Side-chain edits in a nanobody modelled against an ATP synthase delta/epsilon domain

The target was the ATP synthase F1 complex delta/epsilon subunit N-terminal domain-containing protein from Candidatus Roizmanbacteria.

Target sequence: MQDISVTIYGLESVLYKGNVNAITSINEKGKFDILPLHSNFISIVKDYLTLQLKDGSEKKFKLIQGVLKFTDNEASIFLGLEGLKE

Starting nanobody (the binder), numbered sequentially along the chain: DVQLVESGGGLVQPGGSLRLSCAASGRTSSIKISGWFRQAPGKEREFVVAILPLNLTVDAVSLEGRFTISRDNAKNTVYLQINSLRPEDTAVYYCASSRSPRPLEGIPEDQYDYWGQGTLVTVSS

Co-folded model of the target and the binder:
Amino acid sequence: MQDISVTIYGLESVLYKGNVNAITSINEKGKFDILPLHSNFISIVKDYLTLQLKDGSEKKFKLIQGVLKFTDNEASIFLGLEGLKE
Amino acid sequence: DVQLVESGGGLVQPGGSLRLSCAASGRTSSIKISGWFRQAPGKEREFVVAILPLNLTVDAVSLEGRFTISRDNAKNTVYLQINSLRPEDTAVYYCASSRSPRPLEGIPEDQYDYWGQGTLVTVSS
Repeated sequence: MQDISVTIYGLESVLYKGNVNAITSINEKGKFDILPLHSNFISIVKDYLTLQLKDGSEKKFKLIQGVLKFTDNEASIFLGLEGLKE
Repeated sequence: DVQLVESGGGLVQPGGSLRLSCAASGRTSSIKISGWFRQAPGKEREFVVAILPLNLTVDAVSLEGRFTISRDNAKNTVYLQINSLRPEDTAVYYCASSRSPRPLEGIPEDQYDYWGQGTLVTVSS
């Protein structure tokens, strides 16, 4: 089964990189999921980003806001200074 | 080098709360990632929560948000707030830190360079 490649970018560095089975977050229209082979799109992400790992466990990243670009089975999440929680 | 010392463990009742501390000393400015792991009797050590650069935090969803990490850079101390304690939370809790600017493949245990001795949390049954 094909994975999603995830990279979370901060202002000057990569904060996280990994391969996952699914991504869940929230945008202005509500909760959404990304599965492998999802069509390309760009969206706001806010509150959290949940990654379902290959072993079935899930990790939740807490954030204020960022921009997610999904292209060719690759998710790039860009966090600015305003995108971080606490 | 860096040394980590956990404190705050003890005996607590179910439903209670506890705050663990992890004081860092030595070359603490090199620390980029801090996290908490735990090991219950007879089980493998498991990831609980971590704090990454720019205060990005990540937790294990299976722990239902009951574990919160925070950091006080002035004191070189990282905290773990544990709420709604359950008997299955009984474990030795370990503080860990890494000089790596980014994790590889999630937040794997082998990414961490420094580990504390652990502090025991016992939740009465």

All structures and effects on binding described here came from computation, and none was measured.

1. Binder Gly106, in CDR3, which only grazed target Tyr16, was changed to Arg. In terms of predicted binding, this mutant was far inferior to the starting design, which remained the current lead. No reliable complex could be modelled. A long, positively charged side chain may have been hard to accommodate, but the sparse original contact did not explain the result.

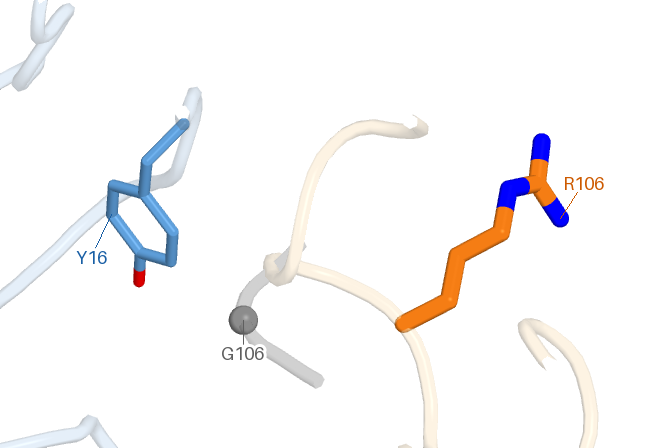
Gly106 to Arg, laid onto the earlier pose, near target Tyr16, with the old side chain gray, the new one orange and target residues blue. Each close-up shows one of several predicted models, with close polar atoms joined by dashes; a bond that most other predictions lack is treated as absent in the text.

2. Two binder edits were combined: Leu56 to Met in CDR2 and Gly106 to Asp. Leu56 had rested against target Leu15, Phe61 and Leu79, while Gly106 had brushed Tyr16. Predicted affinity rose, and the mutant became the current lead. Met56 kept those hydrophobic partners and also reached target Ile8, whereas Asp106 made no lasting contact. Binder Leu104 gained a backbone hydrogen bond to target Leu15, although some packing against target Lys60 was lost. Flexible methionine may have filled the patch better, but neither edit could be credited alone.

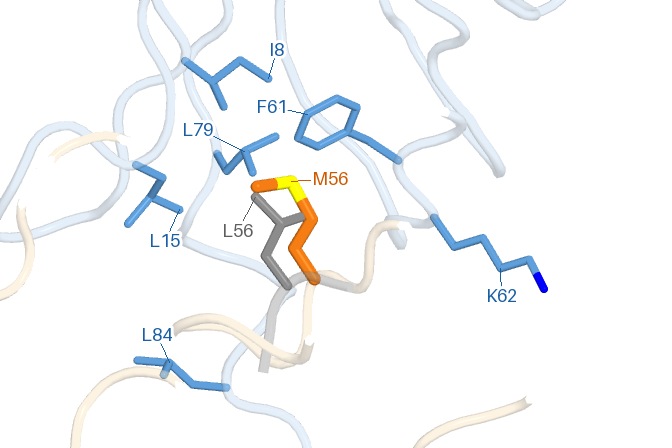
Leu56 to Met, among target Ile8, Leu15, Phe61 and Leu79.

3. Binder Met56, which lay against target Ile8, Leu15, Phe61 and Leu79, was changed to Phe. Modelling suggested that the edit greatly loosened binding relative to the current lead, and it was dropped. The mutant had no trustworthy docked arrangement. A rigid aromatic ring was probably too bulky for a space that had accepted leucine and methionine.

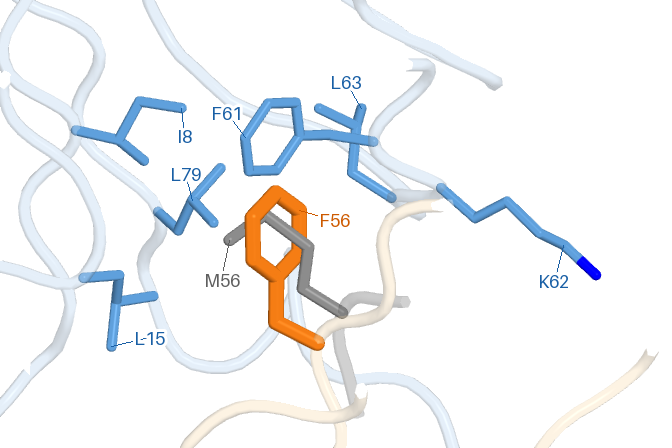
Met56 to Phe, among target Ile8, Leu15, Phe61, Leu63 and Leu79.

4. Binder Leu104, in CDR3, whose backbone was hydrogen-bonded to that of target Leu15, was changed to Asp. Carrying this edit, the nanobody was probably a weaker binder than the current lead, which was retained. Asp104 merely skimmed target Lys17, the backbone bond disappeared, and binder Pro103 lost its contact with Lys17. Since aspartate can form the same backbone bond, the edit may have acted by shifting the loop.

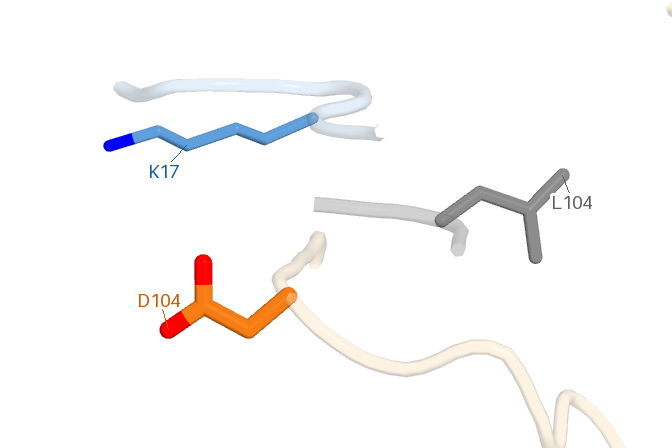
Leu104 to Asp, with the old binder laid onto the new pose, near target Lys17.

5. Binder Thr57, in CDR2, which shared a backbone hydrogen bond with target Lys62, was changed to Glu. For predicted binding, the mutant was inferior to the current lead and was set aside. Glu57 kept the bond and added packing and a salt bridge with Lys62, which also paired with binder Asp59. However, binder Leu54 left target Leu79, binder Pro103 left target Tyr16, and binder Leu104 lost its bond to target Leu15. The new charge pairs apparently did not make up for these losses.

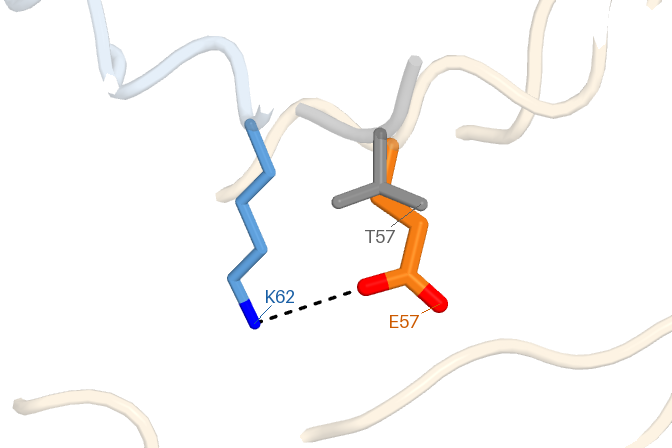
Thr57 to Glu, beside target Lys62.

6. Binder Leu54, in CDR2, which sat against target Gly10, Leu11 and Leu79, was changed to Ser. Computed affinity fell sharply, so the current lead stood. No dependable binding geometry emerged. Small, polar serine presumably left this largely nonpolar surface uncovered.

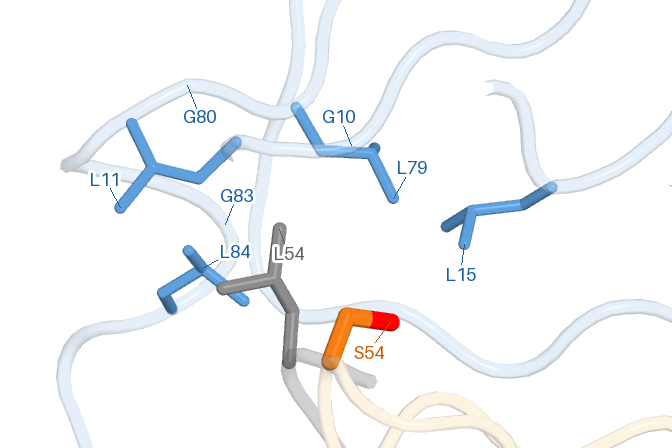
Leu54 to Ser, near target Gly10, Leu11, Leu79 and Leu84.

7. Binder Pro103, in CDR3, which touched target Val14, Tyr16 and Lys17, was changed to Leu. The modelled complex suggested that the edit tightened binding, and this mutant became the current lead. Leu103 lay against Tyr16 and formed backbone hydrogen bonds with target Leu15 and Lys17, while binder Leu104 gave up its bond to Leu15. Binder Arg102 met target Val14, and binder Glu105 hydrogen-bonded to Tyr16. Proline lacks an amide hydrogen and restricts the chain, so replacing it probably let CDR3 pair more closely with the target strand.

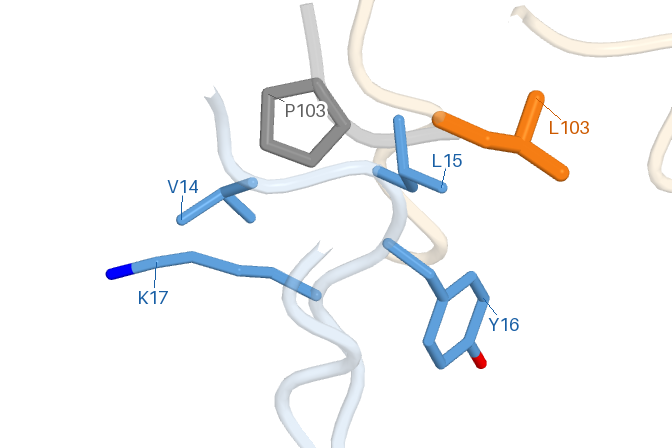
Pro103 to Leu, alongside target Val14, Leu15, Tyr16 and Lys17.

8. Binder Leu54, which in the current lead contacted target Leu84, was changed to Arg. With this edit, the nanobody was expected to bind about as well as before, and it was not carried forward. Arg54 kept the Leu84 contact, while binder Val58 picked up target Lys60 and binder Leu103 picked up target Phe61. Unlike serine, arginine has a long aliphatic stem, which may have stood in for leucine while the charge reached solvent.

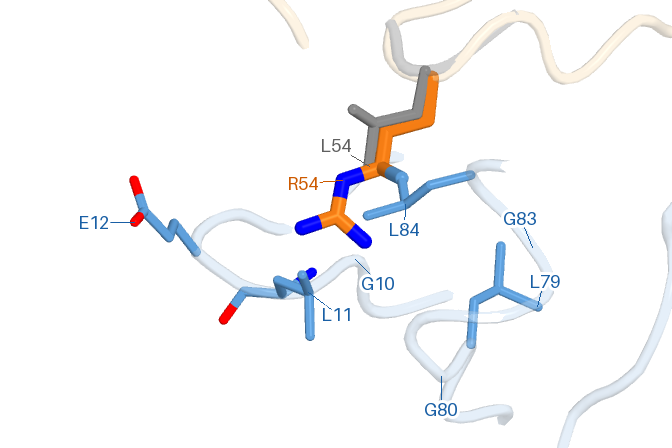
Leu54 to Arg, near target Leu11, Glu12, Leu79 and Leu84.

9. Binder Pro101, in CDR3, which lightly touched target Ser13, Val14 and Leu15, was changed to Phe. The mutant was predicted to be much inferior to the current lead and was discarded. It could not be placed reliably on the target. Proline may have held the loop in shape, or the phenyl ring may have lacked room.

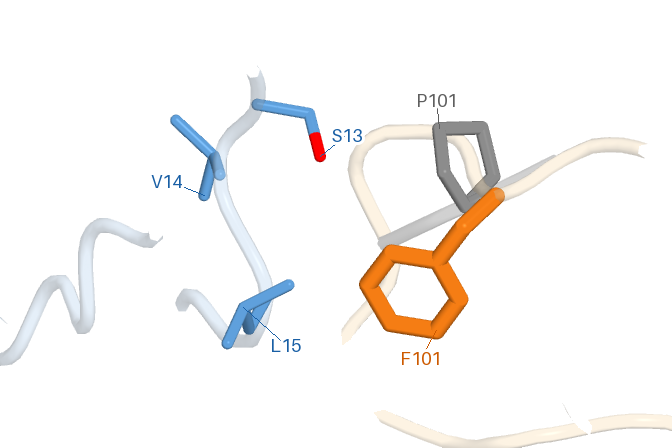
Pro101 to Phe, near target Ser13, Val14 and Leu15.

10. Binder Val58, in CDR2, which leaned on target Lys59 and Phe61, was changed to Tyr. Predicted affinity dropped steeply, leaving the current lead in place. Modelling gave no convincing complex. Val58 lay between binder Thr57 and Asp59, both bonded to the target backbone, and a large ring there probably pushed the chains apart.

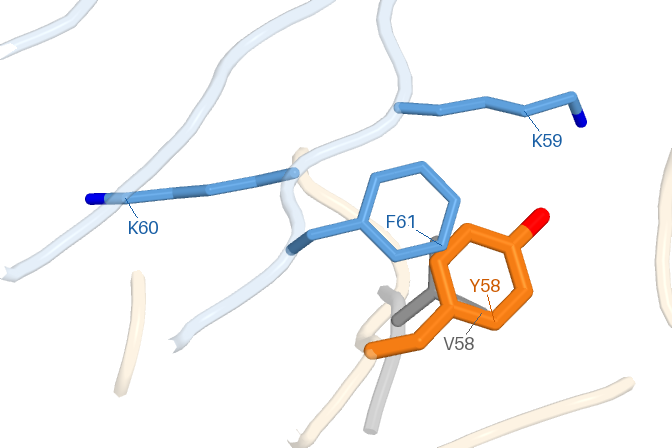
Val58 to Tyr, beside target Lys59, Lys60 and Phe61.

11. Binder Asp106, which had no persistent partner on the target, was changed to His. The model suggested that binding was essentially unchanged, and Asp106 was kept. His106 reached target Leu53, and binder Leu54 met target Gly10 and Leu11. In exchange, binder Leu103 and Glu105 lost hydrogen bonds to target Lys17 and Tyr16, respectively. Gains and losses may have cancelled, and a negative charge at this position seemed dispensable.

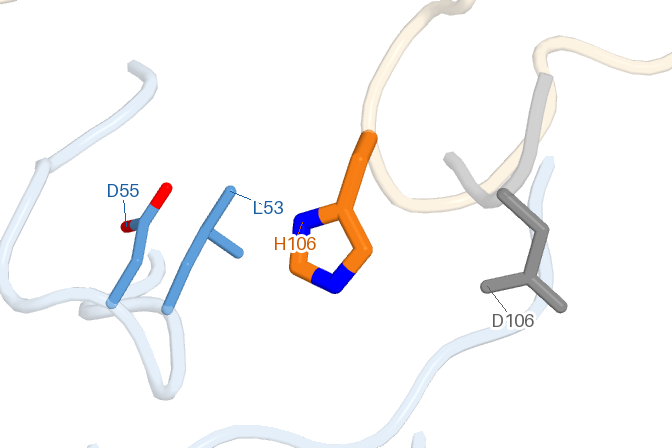
Asp106 to His, with the old binder laid onto the new pose, near target Leu53 and Asp55.

12. Binder Pro53, in CDR2, which rested on target Leu15, was changed to Leu. Carrying this edit, the nanobody was probably a far weaker binder than the current lead, so proline stayed. No credible binding mode was found. Because leucine is also hydrophobic, the likelier cause was extra bulk or loss of the turn that positioned binder Leu54 and Met56.

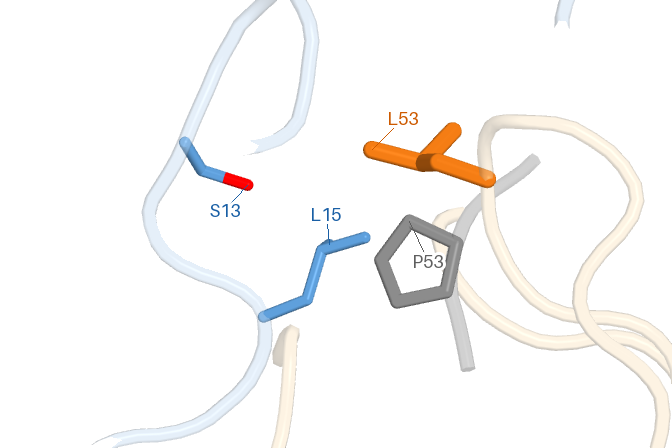
Pro53 to Leu, near target Ser13 and Leu15.

13. Binder Met56, then in contact with target Ile8, Leu15 and Phe61, was changed to Ile. In predicted binding, the mutant was on par with the current lead, and the edit was not adopted. Ile56 settled against target Leu63 and Leu79 instead, and binder Leu54 and Val58 gained contacts with target Leu11 and Lys60, respectively. The hydrophobic patch appeared to accept medium-sized aliphatic side chains in more than one arrangement.

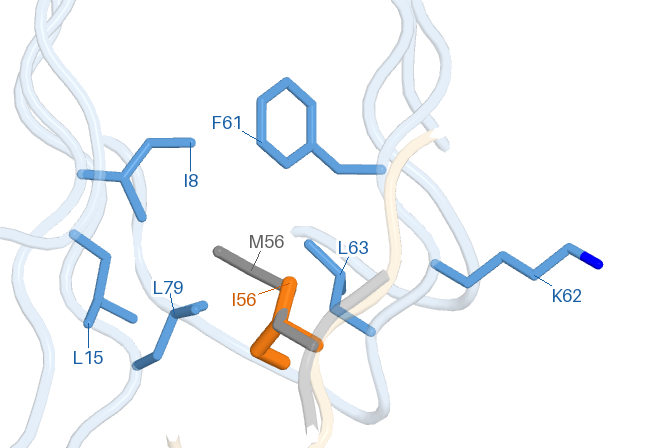
Met56 to Ile, among target Ile8, Leu15, Phe61, Leu63 and Leu79.

14. Binder Leu54, which touched target Leu84, was changed to Ile. Computed affinity went down substantially, and the current lead was retained. Ile54 nevertheless contacted target Leu15, Leu79 and Leu84, so the contacts did not account for the decline. Isoleucine, unlike leucine and arginine, branches next to the backbone and may have strained the CDR2 turn.

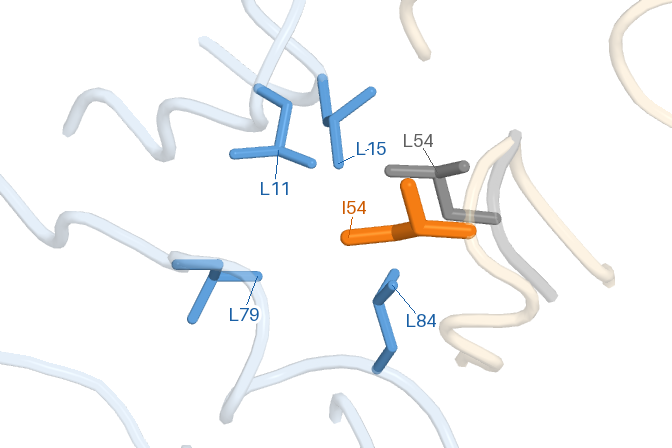
Leu54 to Ile, among target Leu11, Leu15, Leu79 and Leu84.

15. The binder edit Leu104 to Asp was repeated, now beside Leu103, where Leu104 only grazed target Lys17. The modelled complex suggested tighter binding, and the mutant became the current lead. Asp104 touched target Tyr16 and Lys17 only lightly. Binder Leu54 gained target Gly10 and Leu11, and binder Pro101 gained target Ser13, while binder Leu103 and Glu105 lost some contact with Tyr16. Unlike in mutant 4, position 104 had no backbone bond to lose. This may have removed the earlier penalty, although the contacts did not clearly explain the gain.

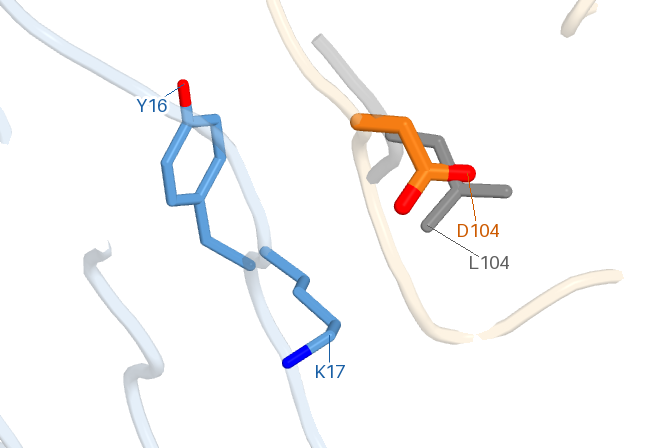
Leu104 to Asp, near target Tyr16 and Lys17.

16. Two binder edits were made together: Leu52 to Lys in CDR2 and Arg102 to Tyr in CDR3. Leu52 had contacted target Leu15, and Arg102 had lain along target Val14, Leu15 and Tyr16. The mutant was expected to bind far more weakly than the current lead, and neither edit was kept. Its position on the target could not be established. A charge against Leu15 or a ring crowding the strand could have been responsible, but the effects were not separable.

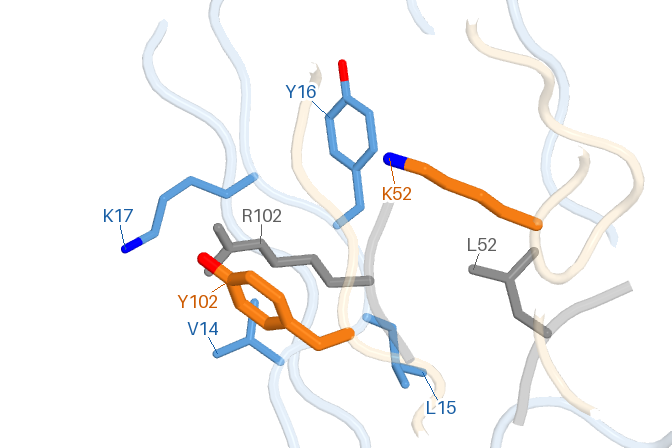
Arg102 to Tyr and Leu52 to Lys, near target Val14, Leu15, Tyr16 and Lys17.

17. Binder Asp59 to Trp, in CDR2, was combined with Glu105 to Tyr, in CDR3. Asp59 had a backbone hydrogen bond with target Lys60, while Glu105 had hydrogen-bonded to target Tyr16, Lys17 and Asn19 and rested on Gly18. In predicted binding, the mutant was far inferior to the current lead and was not pursued. Trp59 kept its backbone bond and lay against target Lys60 and Lys62. Tyr105 touched target Tyr16 and Lys59 but made none of the earlier hydrogen bonds. Losing those bonds, or an acidic group near the lysines, may have mattered; neither edit was tested alone.

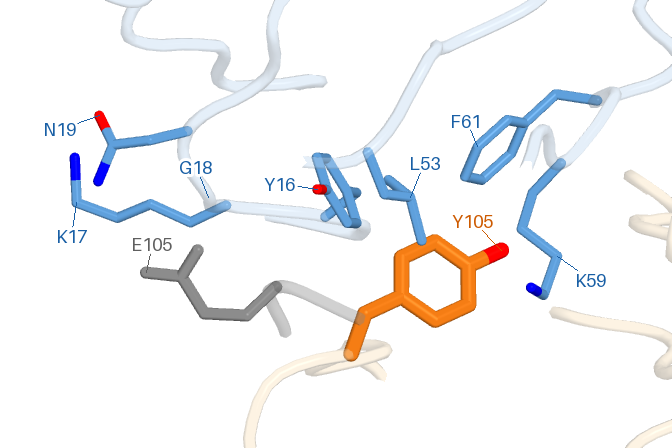
Glu105 to Tyr, near target Tyr16, Lys17, Gly18, Asn19 and Lys59.

The best design overall was mutant 15, which carried Leu56 to Met, Pro103 to Leu, Leu104 to Asp and Gly106 to Asp. Its interface was modelled with confidence, and it was predicted to bind far better than the starting nanobody.

Final sequence: DVQLVESGGGLVQPGGSLRLSCAASGRTSSIKISGWFRQAPGKEREFVVAILPLNMTVDAVSLEGRFTISRDNAKNTVYLQINSLRPEDTAVYYCASSRSPRLDEDIPEDQYDYWGQGTLVTVSS

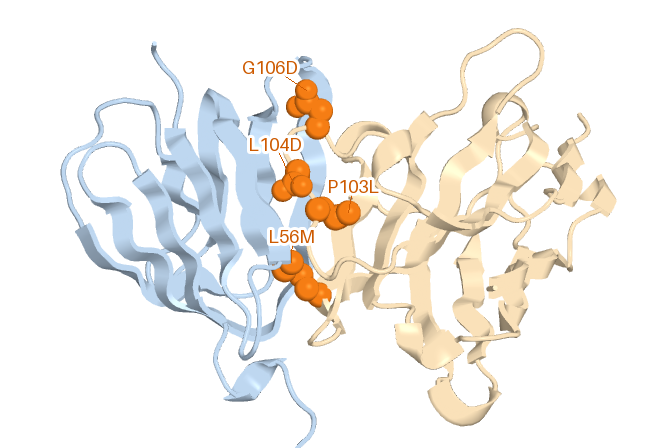
The final complex, with the target pale blue, the binder pale orange and side chains that differ from the start shown as orange spheres.

The predictions favored a binder that paired its backbone with two stretches of the target and covered the hydrophobic surface between them. Binder Thr57, Asp59 and framework Val61 bonded to target Lys62, Lys60 and Glu58, with compact Val58 preferred over tyrosine. In CDR3, binder Leu103 and Glu105 bonded along target Leu15 to Asn19, and leucine was favored over proline at 103. Aspartate at binder position 104 helped only once Leu103 was present. Position 106 accepted aspartate or histidine, although Asp106 ended up near the like charge of target Asp55.

Around target Ile8, Leu15, Phe61 and Leu79, the models favored a medium-sized aliphatic residue, such as methionine or isoleucine, at binder position 56. Position 54 appeared to need a fairly long side chain unbranched next to the backbone, with leucine or arginine serving. Binder Pro53 and Pro101 were best retained, as were, on the evidence of paired edits only, Leu52, Asp59, Arg102 and Glu105. The predictions disfavored aromatic rings at binder positions 56, 58 and 101, serine or isoleucine at 54, arginine at 106, and a salt bridge at 57 gained at the expense of packing and backbone pairing.